# A Nanobody against an ArsR-Type Helix-Turn-Helix Domain

The target is an HTH arsR-type domain-containing protein from an unclassified member of the Verrucomicrobiota; proteins of the ArsR family are typically DNA-binding transcriptional repressors. The binder is a nanobody of 117 residues.

Target sequence: MPLKELARVAQVLRLLAHPHRLKILEILRARKGVPVHEVAGLLGLPPPATSQHLNHMRRVGLVAAERAGREVWYRVADPRSVRVLDCICKGGAAA

Starting binder sequence: QVQLQESGGGLVQPGGSLRLSCAASGSTFSDAFLGWYRQAPGKQRELVAAISGSGRTYYADSVKGRFTISRDNAKNTVYLQMNSLKPEDTAVYYCTATPEYSNKKYWGQGTQVTVSS

Folding the sequences together gives this model.
């Protein structure tokens, strides 16, 4: 794999090395598209802080946003982020 | 590749009802984020209704209480039941699908709905 591609992978892994962002992936995987205010409630964070995490993840392609009126709904857009969760969290029990 | 085919559009009087259907070909329709958009002449395309892979729904304020989105994963079909139609609902209606774990949104060709007295 070219170093340029490995640099992108490294950037994604660095972004995911954050407990709130890992929890976001877990929420979005389970809920399959939810508004930001619901994500914020589940995280226990204010909506602005939650939106900052989601925007960063969106910019690198990990999540996608859908505008629905005044709400923005997020969902997982990159299967690699879910595979990272599976590798770390399942411990091989549900593989 | 997902392909989407709408049906059920037509001409209807104010207060009438129509049911739009959109059939998909493709193995990713289950858990896909599904939507209905509309575009009236001279206006921007707007999201009218959406349903997530887990069944959570959204409706634009202008159609809430009158329109119902539903999905039948066994038939790979999404529906839009439109009741109490108004002239303001006149538009081309497009179904959309975004497969799970994807940024790719697929669009149907559109079906015309015309509400006039």
């Amino acid at each position: 794999m070219p170093l340029k591609e490995l640099a992108r992978v490294a950037q994604v892994l660095r972004l995911l090395a954050h407990p709130h962002r890992l929890k976001i992936l877990e929420i979005l995987r389970a809920r399959k598209g939810v508004p930001v205010h619901e994500v914020a409630g589940l995280l226990g964070l204010p909506p602005p802080a939650t939106s900052q995490h989601l925007n960063h993840m969106r910019r690198v392609g990990l999540v996608a946003a859908e505008r629905a009126g005044r709400e923005v709904w997020y969902r997982v857009a990159d299967p690699r982020s879910v595979r990272v969760l599976d590798c770390i969290c399942k411990g091989g029990a549900a593989a | 590749q997902v392909q989407l085919q709408e049906s059920g559009g037509g001409l209807v009087q104010p207060g009438g009802s129509l049911r739009l259907s959109c059939a998909a070909s493709g193995s990713t329709f289950s858990d896909a984020f599904l939507g209905w958009y509309r575009q009236a002449p001279g206006k921007q395309r707007e999201l009218v209704a959406a349903i997530s892979g887990s069944g959570r729904t959204y409706y634009a304020d202008s159609v809430k209480g009158r329109f119902t989105i539903s999905r039948d994963n066994a038939k790979n079909t999404v529906y839009l039941q439109m009741n109490s139609l108004k002239p303001e609902d006149t538009a081309v209606y497009y179904c959309t699908a975004t497969p799970e774990y994807s940024n790719k949104k697929y669009w149907g060709q559109g079906t015309q709905v015309t509400v006039s007295s």

Numbering is sequential along each chain, not an antibody scheme. All structures here, and the direction of every change in binding, are computed predictions that no measurement has confirmed.

The site combines three kinds of surface. Near the end of a target helix, R31 and K32 supply positive charge, with E38 a little further along. The target's strands offer a mixed face: A68 and the broad ring of W73 among the charged residues E66, E71 and R75. Beyond them, V76, P79 and V82 form a greasy patch.

In the starting model, binder D31 and E100 form salt bridges with target K32, binder R56 with target E38, and binder K105 with target E66. Binder F33 lies against E66 and W73. Binder Y58 covers A68, G69 and W73, and its side chain hydrogen-bonds to the backbone of G69. Binder Y101 sits on the greasy patch, while the backbone of binder S102 hydrogen-bonds to R75. This design is the first baseline; each mutant below is compared with the baseline of its moment.

1. The first mutant carries one CDR3 swap, Y101H. Its predicted interface is likely worse than that of the baseline, which stays in place. Y101 rests its large ring on target V76, P79 and V82. The model does not place H101 reliably, so the new contacts cannot explain the result. One plausible reason is that histidine, smaller and more polar, covers this nonpolar patch less well.

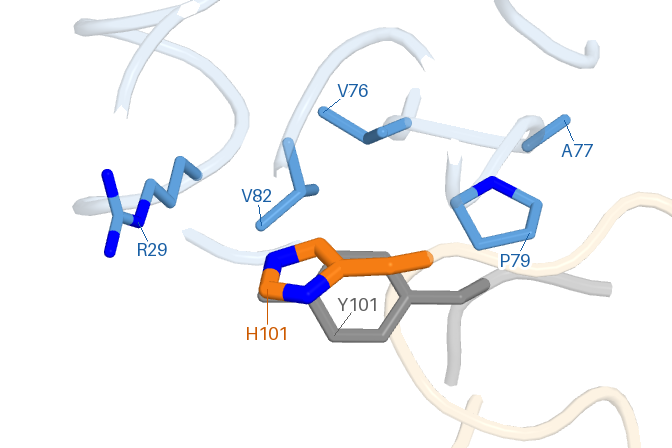
Y101H in trial 1, with the old side chain gray, the new one orange, and target residues R29, V76, A77, P79 and V82 blue. The close-ups each come from a single predicted structure, whose polar contacts are dashed; the text counts only contacts that most of the models share.

2. Let's talk about T98S, Y101H and N103R, made together in CDR3. The trio is predicted to help binding, and it becomes the new baseline. S98 still touches target R75 and adds a hydrogen bond to E66. H101 now has a clear position on V76, P79 and V82, and its backbone pairs with that of V76. R103 lies against G61 and A77, where N103 made only slight contact. In exchange, binder E100 loses its salt bridge with K32, though it still touches that residue. Y101H alone was predicted to be harmful, so the gain probably depends on its companions, but nothing here separates their shares.

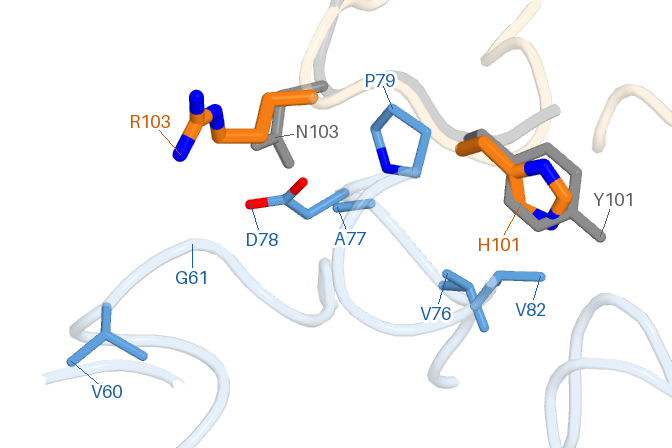
Y101H and N103R in trial 2, with target residues V60, G61, V76, A77, D78, P79 and V82.

3. If you make Y58R, S102M and R103K in this binder, predicted binding to the target goes down sharply. The baseline stays. Before the swaps, Y58 covers target A68 and W73 and hydrogen-bonds through its side chain to the backbone of G69. The backbone of S102 bonds to R75 and to the backbone of A77, and R103 lies on G61 and A77. None of the three replacements is placed with confidence. Lysine keeps the positive charge at 103, so loss of that charge is not the explanation; the fault could lie with any of the swaps or with their combination.

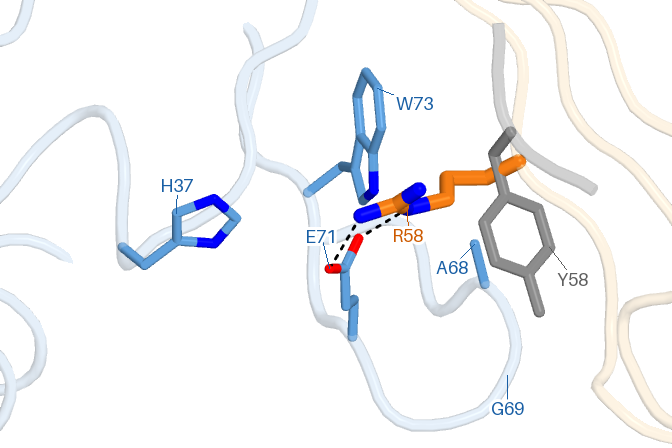
Y58R in trial 3, with target residues H37, A68, G69, E71 and W73.

4. This mutant combines Y58E, E100W and R103Y, and the predicted call is a large reduction in binding. It is not carried forward. The swaps replace the tyrosine over A68 and W73, the acid beside target K32, and the arginine on G61 and A77. The new side chains have no dependable positions, so the contacts leave the cause open. Losing a negative charge next to K32 may contribute, but with three changes at once that remains a guess.

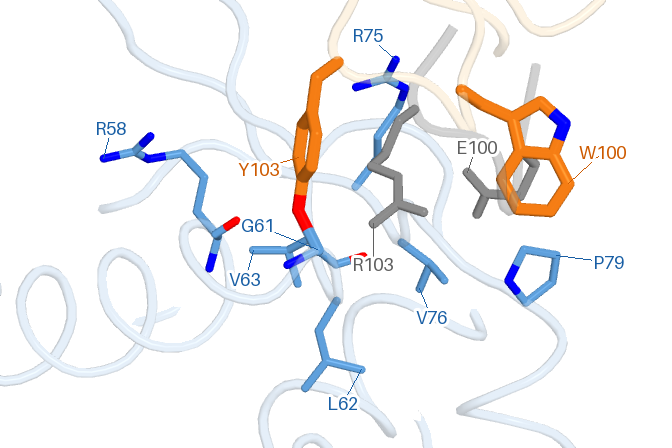
E100W and R103Y in trial 4, with target residues R58, G61, L62, V63, R75, V76 and P79.

5. If S52F is made in CDR2, binding to the target is likely to be better, and the mutant becomes the new baseline. S52 only grazes target R31, K32, G33 and W73. F52 settles firmly against W73. There are costs: binder F33 lets go of W73, and the side chain of S54 loses its hydrogen bond to the backbone of R31. Binder R56 also moves away from the like charge of R31, which should be a relief. The likeliest benefit is the new pairing of one aromatic side chain with another.

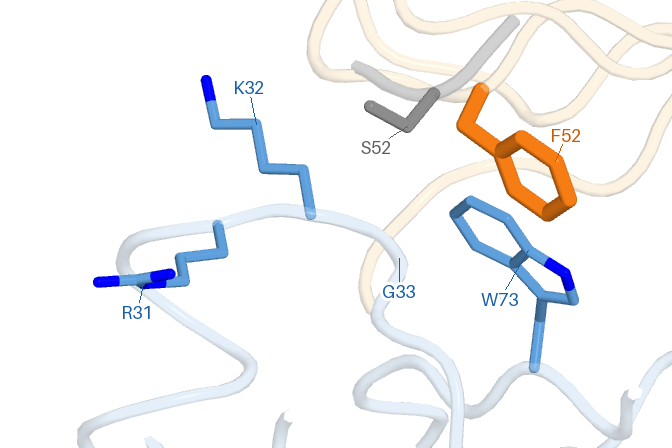
S52F in trial 5, with target residues R31, K32, G33 and W73.

6. For S102K, the predicted interface is likely worse than the baseline's, so the swap is dropped. The backbone of residue 102 keeps its hydrogen bond to target R75 but loses the one to the backbone of A77. Elsewhere, binder E100 no longer touches K32. Lysine also brings a long, positively charged chain close to positively charged R75, a poor match that may explain part of the loss.

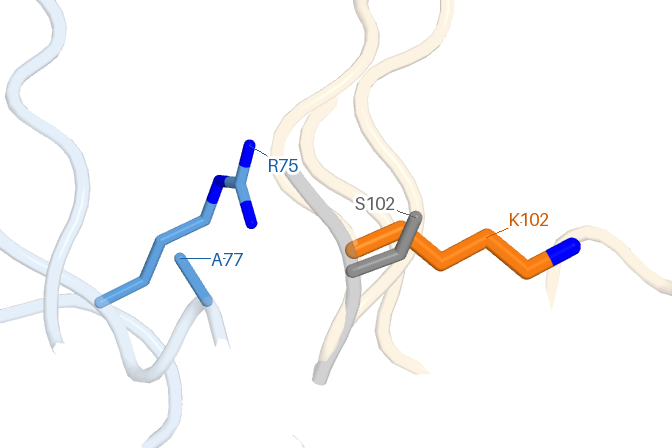
S102K in trial 6, with target residues R75 and A77.

7. Now consider G53V, in CDR2. It is predicted to hurt binding, and the baseline is kept. G53 has no side chain, and its backbone pairs with that of target K32. V53 touches K32 but loses that hydrogen bond, and binder D31 and E100 both give up their contact with the same lysine. A plausible reading is that a nonpolar side chain is weak compensation beside a charged residue.

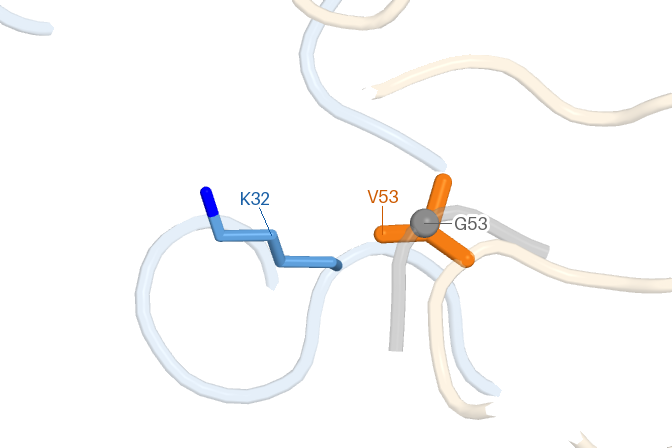
G53V in trial 7, with target residue K32.

8. If you make S98T in this binder, predicted binding goes down, and S98 stays. The swap restores the starting residue at this position, now in a changed setting. T98 gains contact with target R75, which S98 only grazes in this baseline. Meanwhile, the backbone of binder P99 loses its hydrogen bond to R75, H101 loses its backbone pairing with V76, and E100 leaves K32. Threonine's extra bulk may disturb the loop more than its added contact repays.

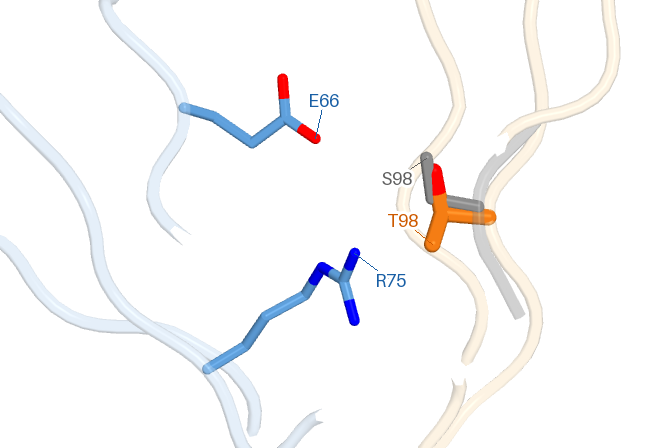
S98T in trial 8, with target residues E66 and R75.

9. The next mutant is F33Y in CDR1, and the predicted call is reduced binding. The baseline does not change. Both F33 and Y33 lie against target E66, so the direct contact hardly differs. The new hydroxyl gains no hydrogen bond in the model. The losses are elsewhere: the backbone pairing of binder G53 with K32, the backbone bond from P99 to R75, and the contact of E100 with K32. A polar group left without a partner is a reasonable suspect.

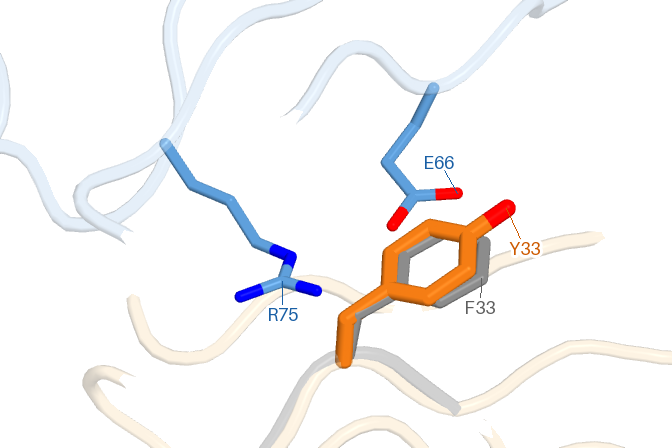
F33Y in trial 9, with target residues E66 and R75.

10. If F52V, E100G and R103Y are made together, predicted binding is likely to be much poorer, so none is kept. F52 lies on target W73, E100 touches K32, and R103 covers G61 and A77 while its backbone pairs with that of A77. The model gives no trustworthy position for any replacement. The set removes an aromatic ring and two charges, any of which could matter, and the contacts cannot divide the blame.

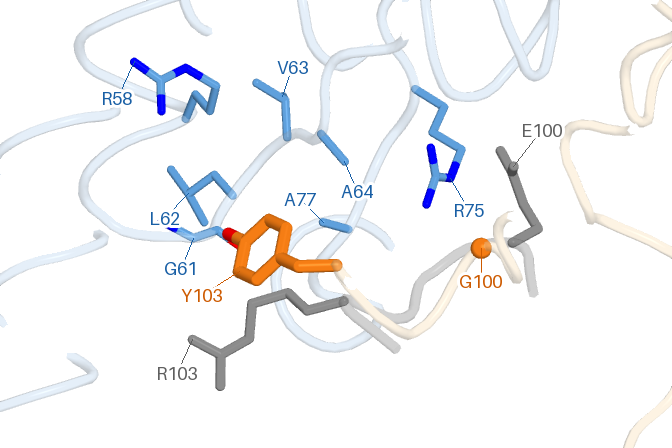
E100G and R103Y in trial 10, with target residues R58, G61, L62, V63, A64, R75 and A77.

11. With Y58L, the predicted interface is likely better than that of the baseline, and this mutant takes its place. Y58 touches target A68 and G69 and hydrogen-bonds to the backbone of G69. L58 gives up that bond and lies against A68, E71 and W73. Around it, binder F33 reaches R75, F52 reaches E66, and S98 hydrogen-bonds to R75. Binder L47 leaves A68, while the backbone bonds of G53 to K32 and P99 to R75 disappear, so neither bond seems indispensable. The probable advantage is a nonpolar side chain against A68 and W73.

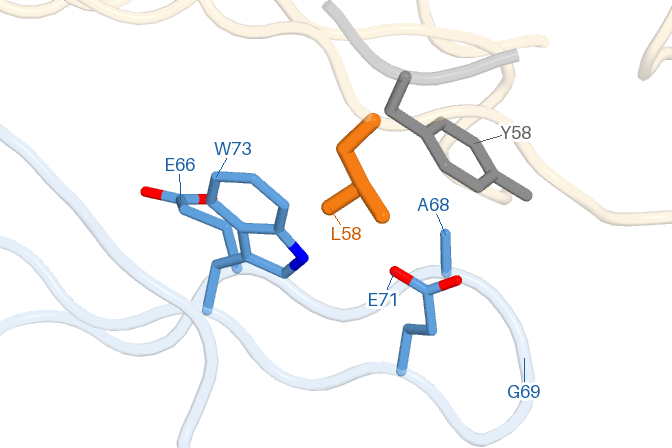
Y58L in trial 11, with target residues E66, A68, G69, E71 and W73.

12. Let's turn to F52W, R56Q and Y59F, three CDR2 swaps in one mutant. Together they are predicted to hurt binding badly, and the baseline holds. F52 lies on target G33, E66 and W73; R56 forms a salt bridge with E38 and also covers W73; Y59 merely grazes A68. No replacement has a reliable position. Glutamine cannot supply the charge that R56 offers E38, which may be part of the problem, but the effects of the three swaps are not separated.

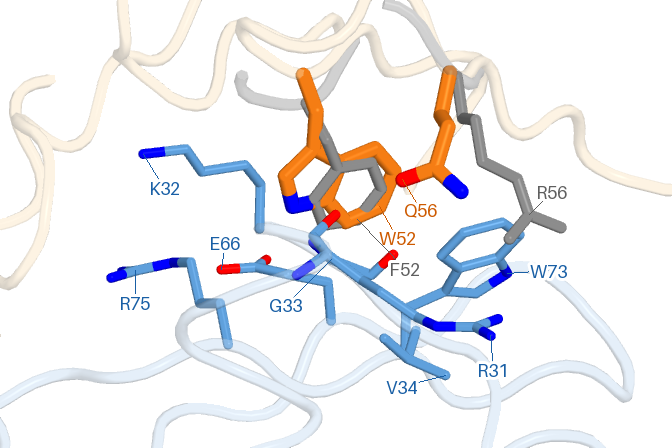
F52W and R56Q in trial 12, with target residues R31, K32, G33, V34, E66, W73 and R75.

13. If you make D31E in this binder, predicted binding stays about where it is, and D31 is retained. D31 forms a salt bridge with target K32. E31 forms it too and adds some contact along the lysine. The two acids carry the same charge and differ little in length, which fits the near-equal result.

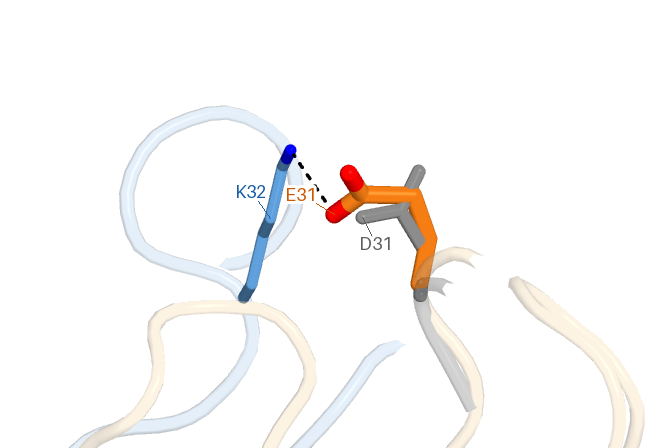
D31E in trial 13, with target residue K32.

14. The mutant F52L tests position 52 alone, and the predicted call is a large reduction in binding. F52 remains. L52 still touches target G33 and W73 but no longer E66. Binder Y37 gains a hydrogen bond to E66, and L47 regains A68. Against that, F33 leaves R75, L58 leaves E71, and the backbone pairing of H101 with D78 is lost. Leucine is nonpolar but has no aromatic ring to set against W73, which may be why it falls short.

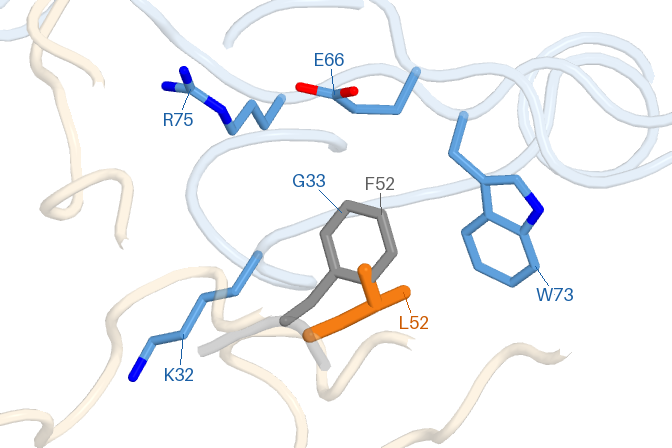
F52L in trial 14, with target residues K32, G33, E66, W73 and R75.

15. If S98F is made, binding to the target is likely to be far poorer, so the baseline stands. S98 is small and hydrogen-bonds to target R75. F98 cannot be placed with confidence, so its contacts explain little. Its much greater size, together with the loss of the hydroxyl, is the simplest suspicion.

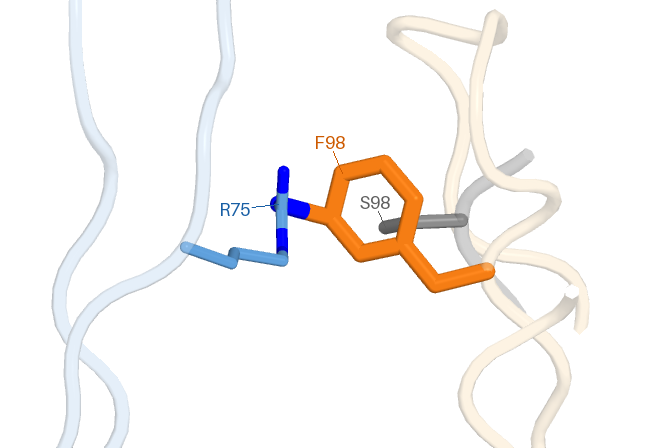
S98F in trial 15, with target residue R75.

16. For R56A, the predicted interface is likely worse than the baseline's, and R56 is kept. A56 still touches target W73 but cannot form the salt bridge with E38. Binder L58 picks up contact with E66, while K105 comes close to the like charge of R75. Loss of the charge pairing with E38 is the most direct explanation.

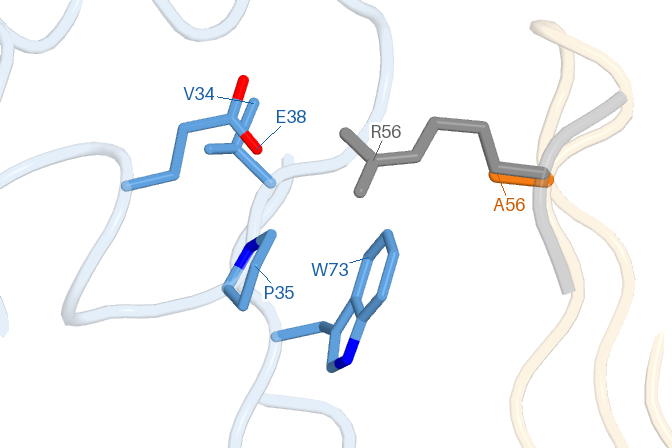
R56A in trial 16, with target residues V34, P35, E38 and W73.

17. Finally, take E100D, which is predicted to leave binding about the same; E100 stays. E100 only grazes target K32, whereas D100 forms a salt bridge with it. At the same time binder D31 loses its own salt bridge to K32, and K105 comes near R75, like charge to like. One acid seems to take over from another, which fits a result with little net change.

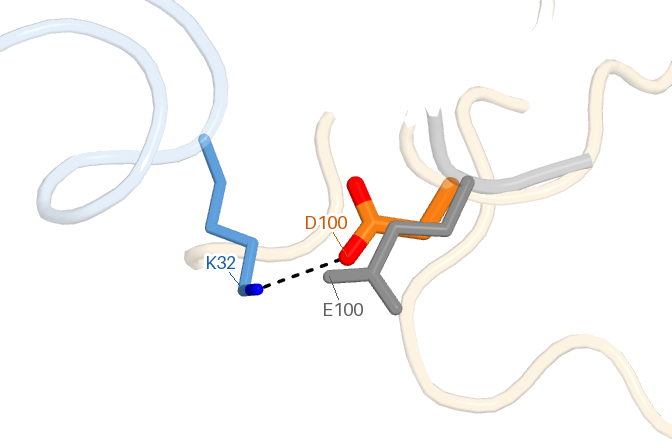
E100D in trial 17, with target residue K32.

The overall best is therefore the Y58L mutant from trial 11, which carries S52F, Y58L, T98S, Y101H and N103R relative to the start. It is predicted to bind far better than the starting design, with moderate confidence in the modelled interface.

Final binder sequence: QVQLQESGGGLVQPGGSLRLSCAASGSTFSDAFLGWYRQAPGKQRELVAAIFGSGRTLYADSVKGRFTISRDNAKNTVYLQMNSLKPEDTAVYYCTASPEHSRKKYWGQGTQVTVSS

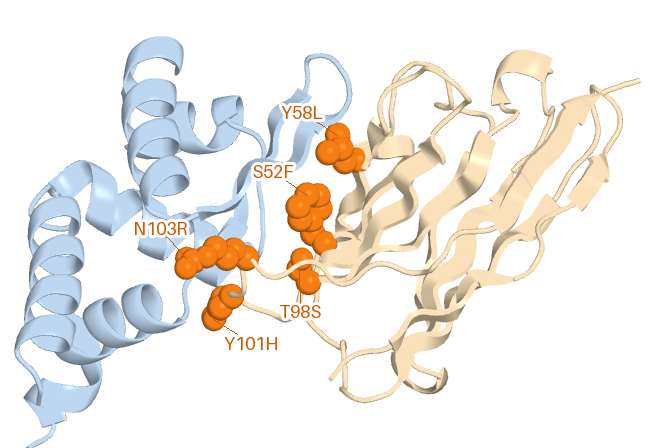
The whole final complex, with the target pale blue, the binder pale orange, and the side chains that differ from the start shown as orange spheres.

What does this target want from a binder? The predictions favor an aromatic side chain at position 52, set against W73: phenylalanine improves on serine, and leucine falls well short. Tryptophan there was tried only alongside other swaps, so it remains open. Position 58 favors leucine over tyrosine, against A68 and W73; arginine and glutamate appeared there only in poor combinations.

Position 56 favors arginine, whose charge answers E38. Near K32, an acid at position 31 is favored, and aspartate and glutamate serve about equally there, as they do at position 100. Position 33 favors phenylalanine over tyrosine, and position 53 favors glycine over valine.

In CDR3, position 98 favors serine; threonine is predicted to be worse and phenylalanine much worse. Position 102 favors serine over lysine, which would add positive charge beside R75. Histidine at 101 and arginine at 103 belong to a successful trio, but their separate merits are unproven, and histidine alone did poorly in the starting design. The predictions advise against bulk at 98, against removing the charge at 56, and against trading the aromatic ring at 52 for a smaller nonpolar side chain.